# Mutating a nanobody against an HxlR family transcriptional regulator

The target is an HxlR family transcriptional regulator: MGLQQISRQTDGTSGAALAQAPAHKARRWYQDGCGAAQALELMGERWSLLIARELLLGARRFNEIRAALPGLSAKILSERLETLEASGVVQPCLLPPPVSARAYGLTQWGQGLEDVLRSLVRWAHREGDVQGEELPLTPVALMLALRSWLVPERIGKLDLWVAFDIAEQRFAARVRASGMTIHPGGAALRAPDLRFTARSARDLHEVLFSGAERDVPEKGLRSEGDPALADRFAGLFAQAGPEPL

The starting nanobody, numbered sequentially along its chain: QVQLQESGGGLVQPGGSLRLSCAASGFTFSRYAMSWVRQAPGEGREWVSGIMDFPGTTDYADSVKGRFTIARDNVKNTLYLLMDSLKSDDTAVYYCAKYLPGVDSFDIDNIDSWGQGTQVTVSS

Modelled complex:
Amino acid sequence: MGLQQISRQTDGTSGAALAQAPAHKARRWYQDGCGAAQALELMGERWSLLIARELLLGARRFNEIRAALPGLSAKILSERLETLEASGVVQPCLLPPPVSARAYGLTQWGQGLEDVLRSLVRWAHREGDVQGEELPLTPVALMLALRSWLVPERIGKLDLWVAFDIAEQRFAARVRASGMTIHPGGAALRAPDLRFTARSARDLHEVLFSGAERDVPEKGLRSEGDPALADRFAGLFAQAGPEPL
Amino acid sequence: QVQLQESGGGLVQPGGSLRLSCAASGFTFSRYAMSWVRQAPGEGREWVSGIMDFPGTTDYADSVKGRFTIARDNVKNTLYLLMDSLKSDDTAVYYCAKYLPGVDSFDIDNIDSWGQGTQVTVSS
Repeated sequence: MGLQQISRQTDGTSGAALAQAPAHKARRWYQDGCGAAQALELMGERWSLLIARELLLGARRFNEIRAALPGLSAKILSERLETLEASGVVQPCLLPPPVSARAYGLTQWGQGLEDVLRSLVRWAHREGDVQGEELPLTPVALMLALRSWLVPERIGKLDLWVAFDIAEQRFAARVRASGMTIHPGGAALRAPDLRFTARSARDLHEVLFSGAERDVPEKGLRSEGDPALADRFAGLFAQAGPEPL
Repeated sequence: QVQLQESGGGLVQPGGSLRLSCAASGFTFSRYAMSWVRQAPGEGREWVSGIMDFPGTTDYADSVKGRFTIARDNVKNTLYLLMDSLKSDDTAVYYCAKYLPGVDSFDIDNIDSWGQGTQVTVSS
């Protein structure tokens, strides 16, 4: 589970031409010194925050990021990653064996965007909105939802390992008095207390937030572990938006 | 301005060898994945071989595996294709190709620049 940072070295690069190049990200959209405007200078391009979201739980390969974000072209993803790298939000890295492929991950500073994303998730949620759509969720988006809607007061003295197998991605979550942490790759230190398997993150979202049935074989939706504990885990989350005035 | 100039093509007998070169300029060569792609008369483009900028991974189409070797020289900004055991099926125009930054595969749709091509003809 160790990720190796890839340093971009230019052994054959013309030093004179590179020394003449302007600093990357010299663009400034706003004449505004507010921290929010500064954040928008970094992350305000279409796709940028969603790319960062997909990297919250570990490095992803170029094509994996594209697959997670329908409508994102290779050219645009390449441009966004270059800008995010130049600004220090993402970094290239090498995935460990056996994959051993080039990927992108968040820097330590870029990882701080999770707090921003959780605030956006909570702020944008509206009680009573018409929701007939089955818009997809990525597995990472579901994990972000869990961390966004966790009610810490409900944890009590629980100390749980929960495994998630969602499509081709695996995560392990630990819930304890200090909060919930989520780890990519499903590498729990011990056998999990609960395991949820789903082909679709949307289906598991409905199980955990809306009380949908958690064992539906035709959807590949399955839960393992103590059913009372599964109920307790689902009870840790509450989606709440602003009350109507 | 990205420029890719291939050379080293020519007429060769079956079983022979050629070395193709691609001189690159107008971009930081060492930071980009590169490929060779070929096109036989009347056919579509066929990806032949690719080499990553980092970690330097190479890959080959099944039709050329074991016979062709891709290499790059980041000091000379040059991409190479050493072709051995040439067959008549290898007759094509061979193009040097540069990928978009950051790609993790040799998907031909991720190529953003092409050279002019060099003709390789394998004929007895």

All structures and outcomes here are computed rather than measured, so read every effect on binding as a prediction.

## V103A

Relative to the starting design, V103A is predicted to be highly detrimental to binding. Val103, in the binder's CDR3 loop, rests against target Phe62, and with alanine the model finds no convincing complex. Losing valine's methyl groups probably removes a hydrophobic contact that seats the loop.

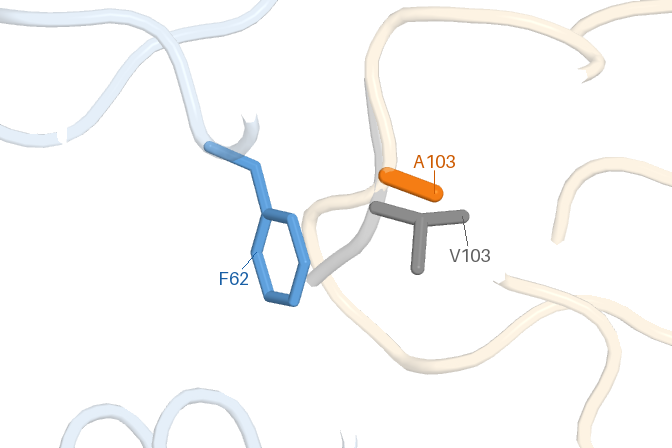
V103A beside target Phe62, with the old side chain gray, the new one orange and the target blue. The close-ups each come from a single predicted structure, whose polar contacts are dashed; the text follows the consensus of the predictions, so the two can differ.

## S30I

Computationally, the binder carrying S30I binds less well than the starting design. Neither serine nor isoleucine at this CDR1 position makes a lasting contact with the target, so the contacts do not explain the loss.

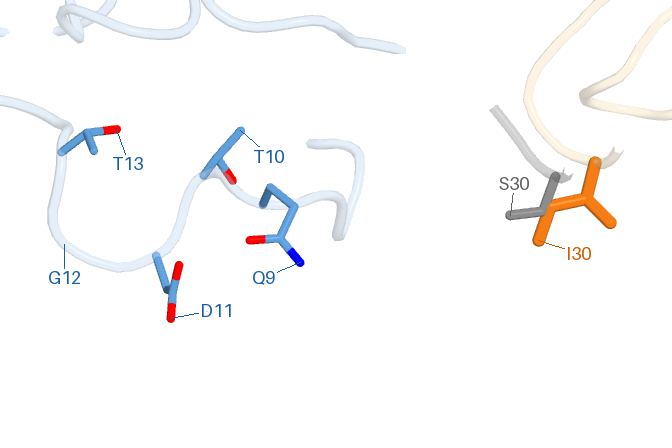
S30I with the target stretch from Gln9 to Thr13.

## L100Y/N110D

The predicted effect of L100Y/N110D is to improve binding over the starting design, and both CDR3 mutations carry forward. Binder Tyr100 keeps leucine's contacts with target Ala74 and Lys75 but gives up Ser78. Binder Asn110 only grazes the target, whereas Asp110 forms a salt bridge with target Arg66 and lies against Ala74.

The binder also shifts, bringing its Phe54 onto target Ser100 and Ala101 and its Pro55 off target Leu94. The new charge pair is a plausible source of the gain, but neither mutation is tested alone.

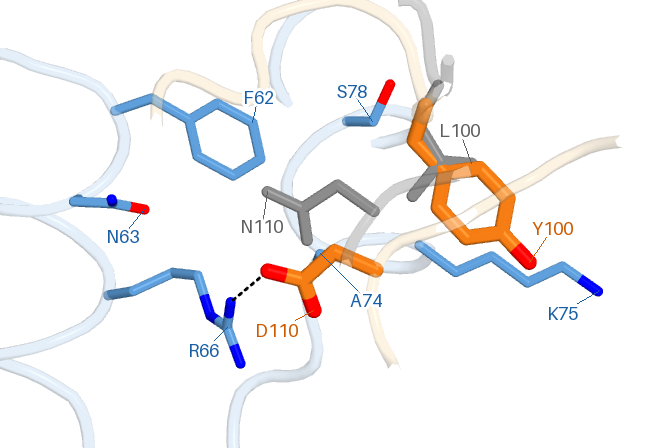
L100Y/N110D among target residues including Arg66, Ala74, Lys75 and Ser78.

## P55L/G102L

The P55L/G102L form is predicted to perform far worse than the best design so far. Beforehand, Pro55 in binder CDR2 touches target Ser100, and Gly102 in CDR3 just brushes target Phe62 and Tyr104. The variant has no reliable bound arrangement. Proline and glycine both shape loops, so either replacement could be responsible.

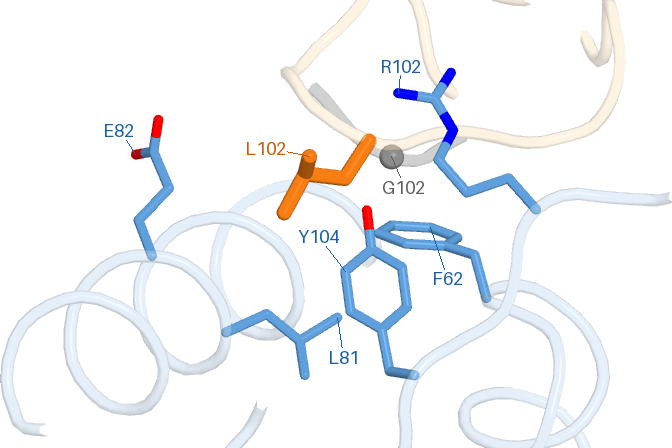
G102L near target Phe62, Leu81, Glu82, Arg102 and Tyr104.

## Y99P

Against the best design so far, Y99P wins on predicted binding and is kept. Neither residue at this CDR3 position holds a steady contact with the target. Proline restricts the backbone and may help hold the loop in a useful shape, though the contacts cannot confirm this.

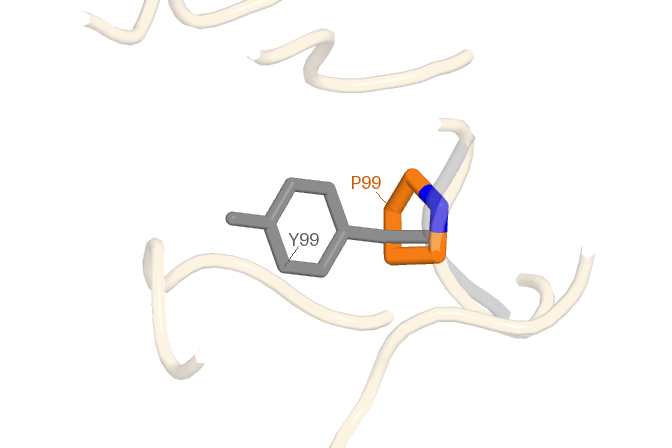
Y99P, with no target residue close enough to be drawn.

## D104G

D104G is expected to harm binding severely relative to the best design so far. Binder Asp104 nestles against target Arg61, Phe62 and Asn63, making a salt bridge to Arg61 and hydrogen bonds to Asn63, including its backbone. With glycine, no credible complex emerges, probably because the carboxylate anchors this part of CDR3.

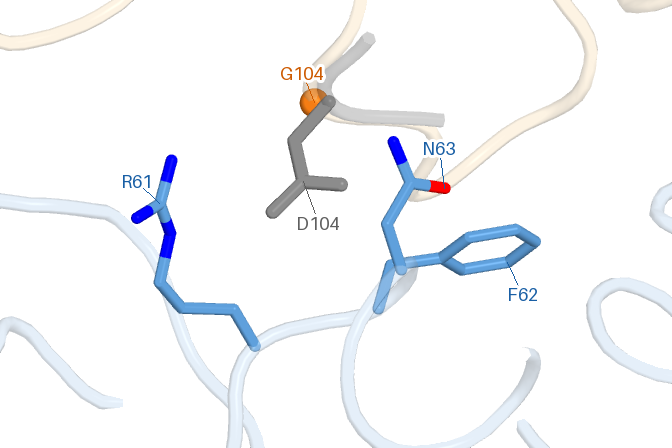
D104G beside target Arg61, Phe62 and Asn63.

## F54D/G102V

In the calculations, the binder carrying F54D/G102V compares very unfavorably with the best design so far. Binder Phe54 covers target Leu94, Ser100, Ala101 and Arg102, a surface that a small, charged aspartate may fit poorly. Valine meanwhile adds a branched side chain where binder Gly102 skims target Phe62 and Tyr104. The variant cannot be placed with confidence, and either change could be the cause.

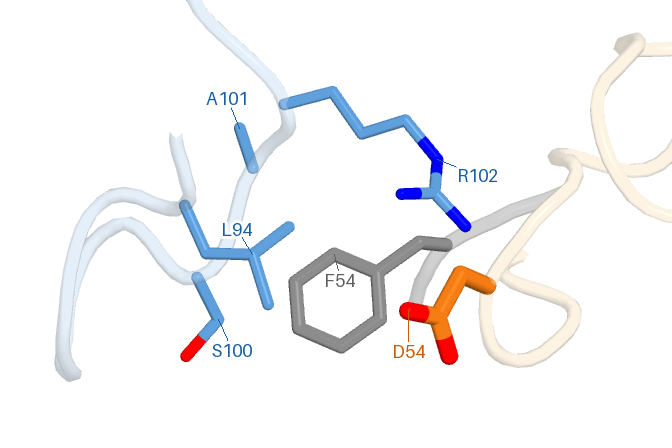
F54D laid onto the earlier design's pose, with target Leu94, Ser100, Ala101 and Arg102.

## V103I

What V103I does to modeled binding is reduce it sharply from the best design so far. Like valine, binder Ile103 contacts target Phe62. Its backbone even gains a hydrogen bond to target Arg102, and binder Pro101 reaches target Glu82, so the contacts leave the loss unexplained. Taken with V103A, it suggests a narrow tolerance for size.

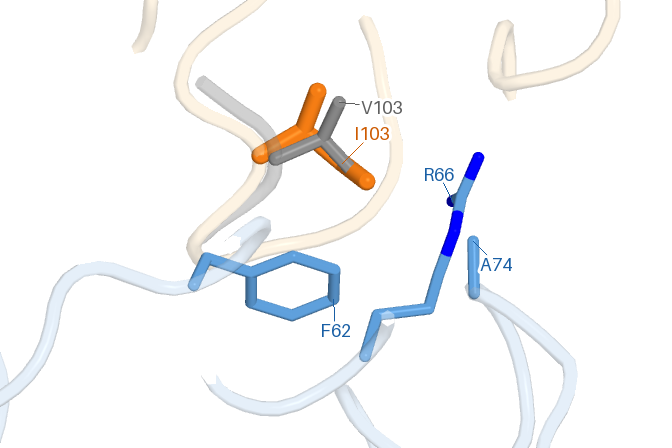
V103I with target Phe62, Arg66 and Ala74.

## P101T

The P101T form is predicted to perform on a par with the best design so far, and proline stays. At this CDR3 position, both residues hydrogen-bond to target Ser78 through their backbone, which may explain the tolerance. Threonine also touches and hydrogen-bonds to target Glu82 without evident benefit, perhaps because that bond merely replaces bonds to water.

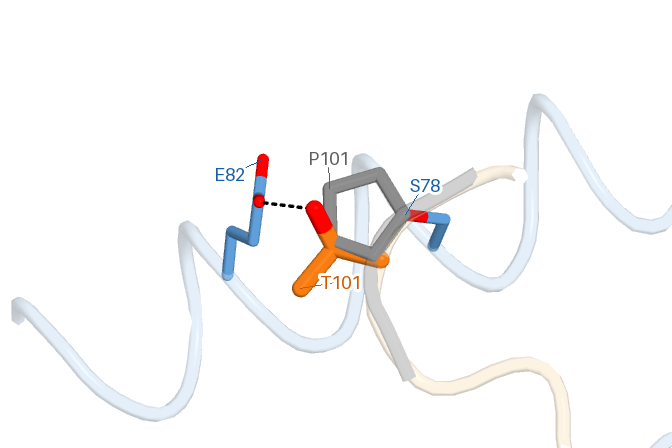
P101T near target Ser78 and Glu82, with the old binder laid onto the new pose.

## G102R

G102R comes out ahead of the best design so far in computed binding and carries forward. Where glycine scarcely reaches the target, binder Arg102 lies against target Phe62, Leu81, Glu82 and Tyr104 and forms salt bridges with Glu82 and Glu85. Arginine seems to suit this mixed surface, with a hydrocarbon stem for the nonpolar residues and a positive tip for the helix's glutamates. Nearby, binder Asp104 trades a hydrogen bond to the target's Asn63 side chain for one to its Phe62 backbone.

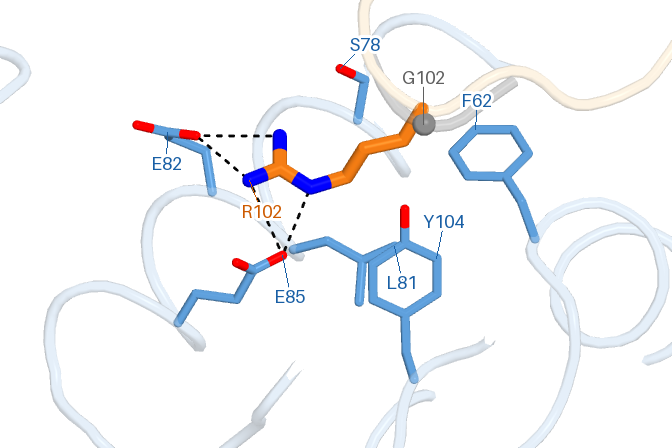
G102R among target residues including Phe62, Leu81, Glu82, Glu85 and Tyr104.

## Y100H

Relative to the best design so far, Y100H is predicted to weaken binding. Binder His100 meets target Ala74 and Lys75 just as tyrosine does, but the binder's position shifts. The smaller ring may cover this helical patch less well, although the unchanged partners give no direct explanation.

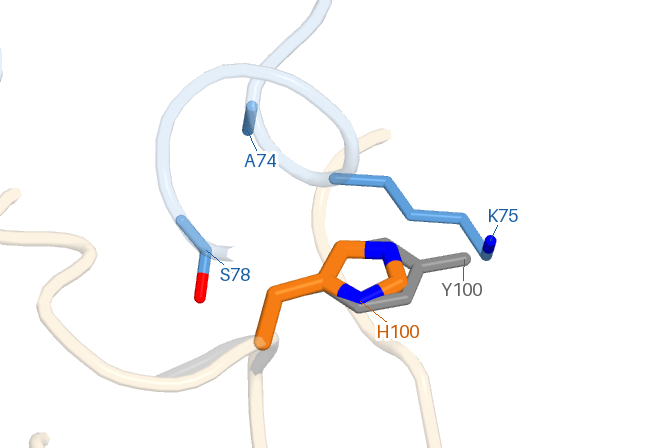
Y100H near target Ala74, Lys75 and Ser78, with the old binder laid onto the new pose.

## V103L

Computationally, the V103L variant binds much more poorly than the best design so far. Leucine still meets target Phe62, and binder Pro101 settles against target Ser78. In CDR2, however, Phe54 loses target Ser100 and Ala101, and Pro55 loses target Ser100. A longer side chain in one loop may therefore disturb the seating of another.

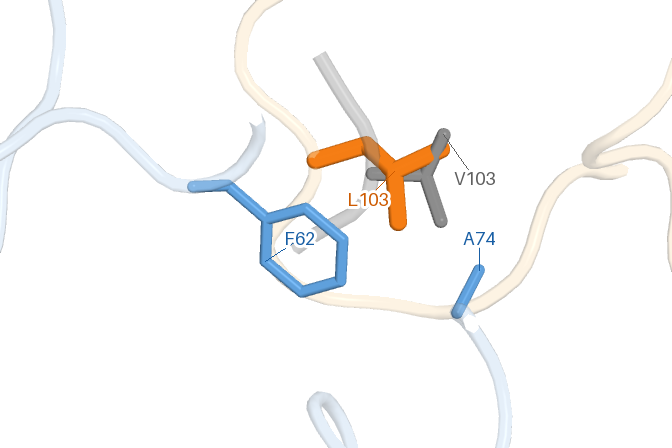
V103L beside target Phe62 and Ala74.

## R102W

The expected effect of R102W is a large drop in binding from the best design so far. Binder Trp102 keeps contact with target Phe62 and Tyr104, hydrogen-bonds to the latter, and reaches target Pro92 and Arg102. It gives up target Leu81 and the salt bridges to Glu82 and Glu85. Aromatic bulk apparently cannot replace that charge pairing.

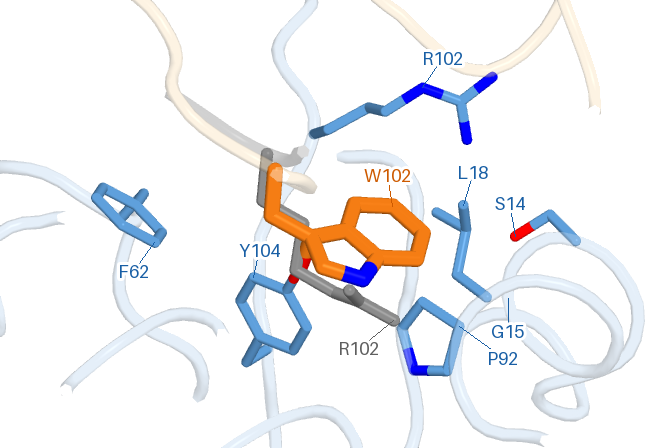
R102W among target residues including Phe62, Pro92, Arg102 and Tyr104.

## Y100E/R102K

In the model, the Y100E/R102K form performs far worse than the best design so far. No dependable complex is found. Glutamate removes the binder's ring from target Ala74 and Lys75. Lysine stays positive but lacks arginine's broad guanidinium group, which may be needed to span target Glu82 and Glu85. The two effects cannot be separated here.

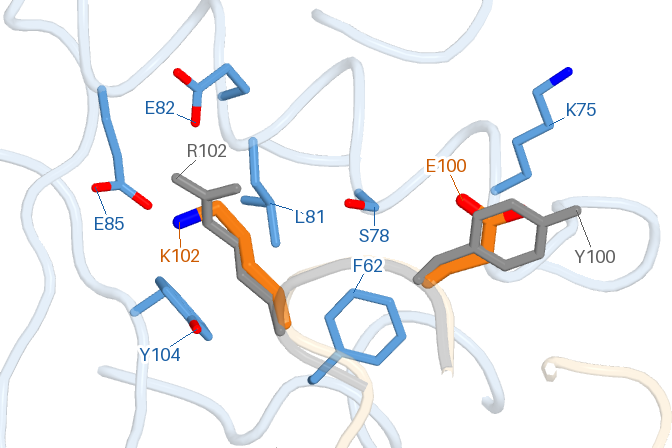
Y100E/R102K laid onto the earlier design's pose, near target Lys75, Glu82 and Glu85.

## Y100G/R102S

Against the best design so far, Y100G/R102S loses heavily on predicted binding. It strips away both the ring that meets target Ala74 and Lys75 and the arginine that reaches target Glu82 and Glu85, leaving the binder's placement uncertain. Lost packing, lost charge and a more flexible loop could all contribute.

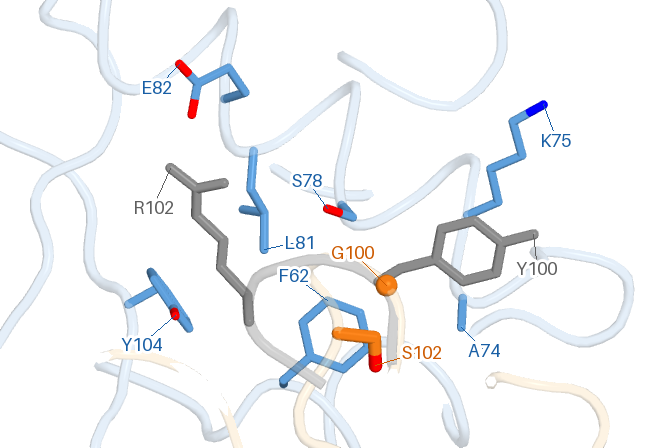
Y100G/R102S laid onto the earlier design's pose, near target Phe62, Ala74, Lys75 and Glu82.

## R31Y/D110W

R31Y/D110W is predicted to be strongly detrimental relative to the best design so far. In CDR1, Tyr31 removes a positive charge close to target Arg102 but makes no stable contact. Binder Trp110 spreads over target Phe62, Asn63, Arg66 and Ala74 without aspartate's salt bridge to Arg66, and binder Arg102 loses its bridge to target Glu82. These losses may outweigh any relief from repulsion, though neither mutation is isolated.

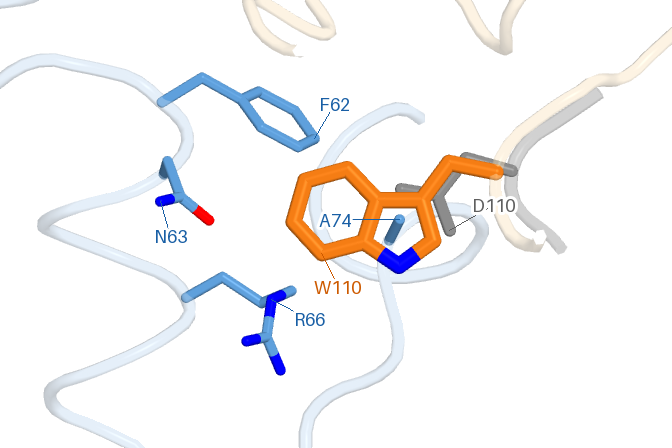
D110W with target Phe62, Asn63, Arg66 and Ala74.

## F54E/R102M

As computed, the binder carrying F54E/R102M binds far less favorably than the best design so far. Glutamate replaces the ring lying across target Leu94 and the loop around Ser100, while uncharged methionine cannot form salt bridges with target Glu82 and Glu85. No well-defined complex results, and either loss might account for it.

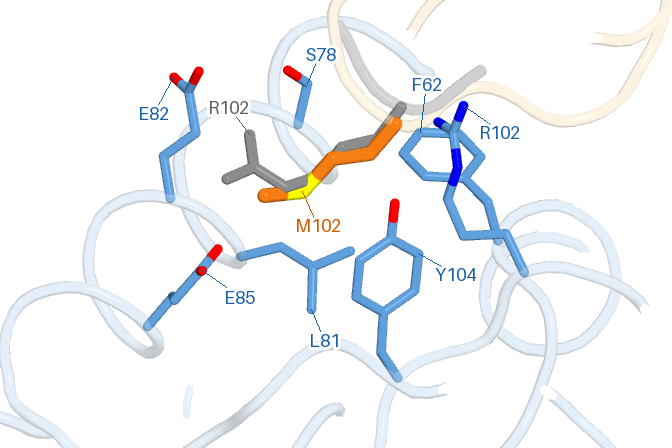
R102M among target residues including Phe62, Leu81, Glu82, Glu85 and Tyr104.

## What this target wants from a binder

The best design overall carries Y99P/L100Y/G102R/N110D and is predicted to bind far better than the starting nanobody, with a confidently modeled interface.

Its sequence: QVQLQESGGGLVQPGGSLRLSCAASGFTFSRYAMSWVRQAPGEGREWVSGIMDFPGTTDYADSVKGRFTIARDNVKNTLYLLMDSLKSDDTAVYYCAKPYPRVDSFDIDDIDSWGQGTQVTVSS

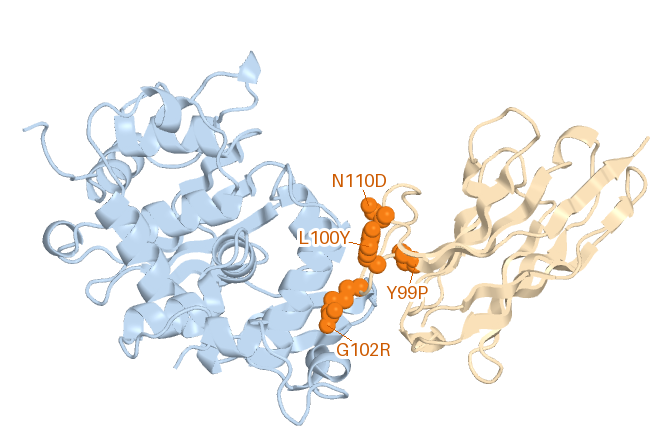
The whole final complex, with the target pale blue, the binder pale orange and side chains that differ from the start as orange spheres.

The predictions favor a CDR3 whose charges complement the target's. Binder Arg102 pairs with target Glu82 and Glu85, binder Asp104 with target Arg61, and binder Asp110 with target Arg66. Single mutations support the first two, while Asp110 is only ever changed alongside another residue.

Around these charges, they favor closely fitted packing, with binder Val103 on target Phe62 and binder Tyr100 on target Ala74 and Lys75. In CDR2, Phe54 covers the target's Leu94 patch and Asp53 pairs with target Arg102, though neither is tested alone. Binder Pro99 appears to help indirectly, and position 101 accepts proline or threonine.

The models argue against making binder Val103 smaller or larger, removing the Asp104 side chain, or exchanging Tyr100 for histidine or Ser30 for isoleucine. They also disfavor trading a salt-bridging side chain for aromatic bulk, even when the larger residue finds new contacts.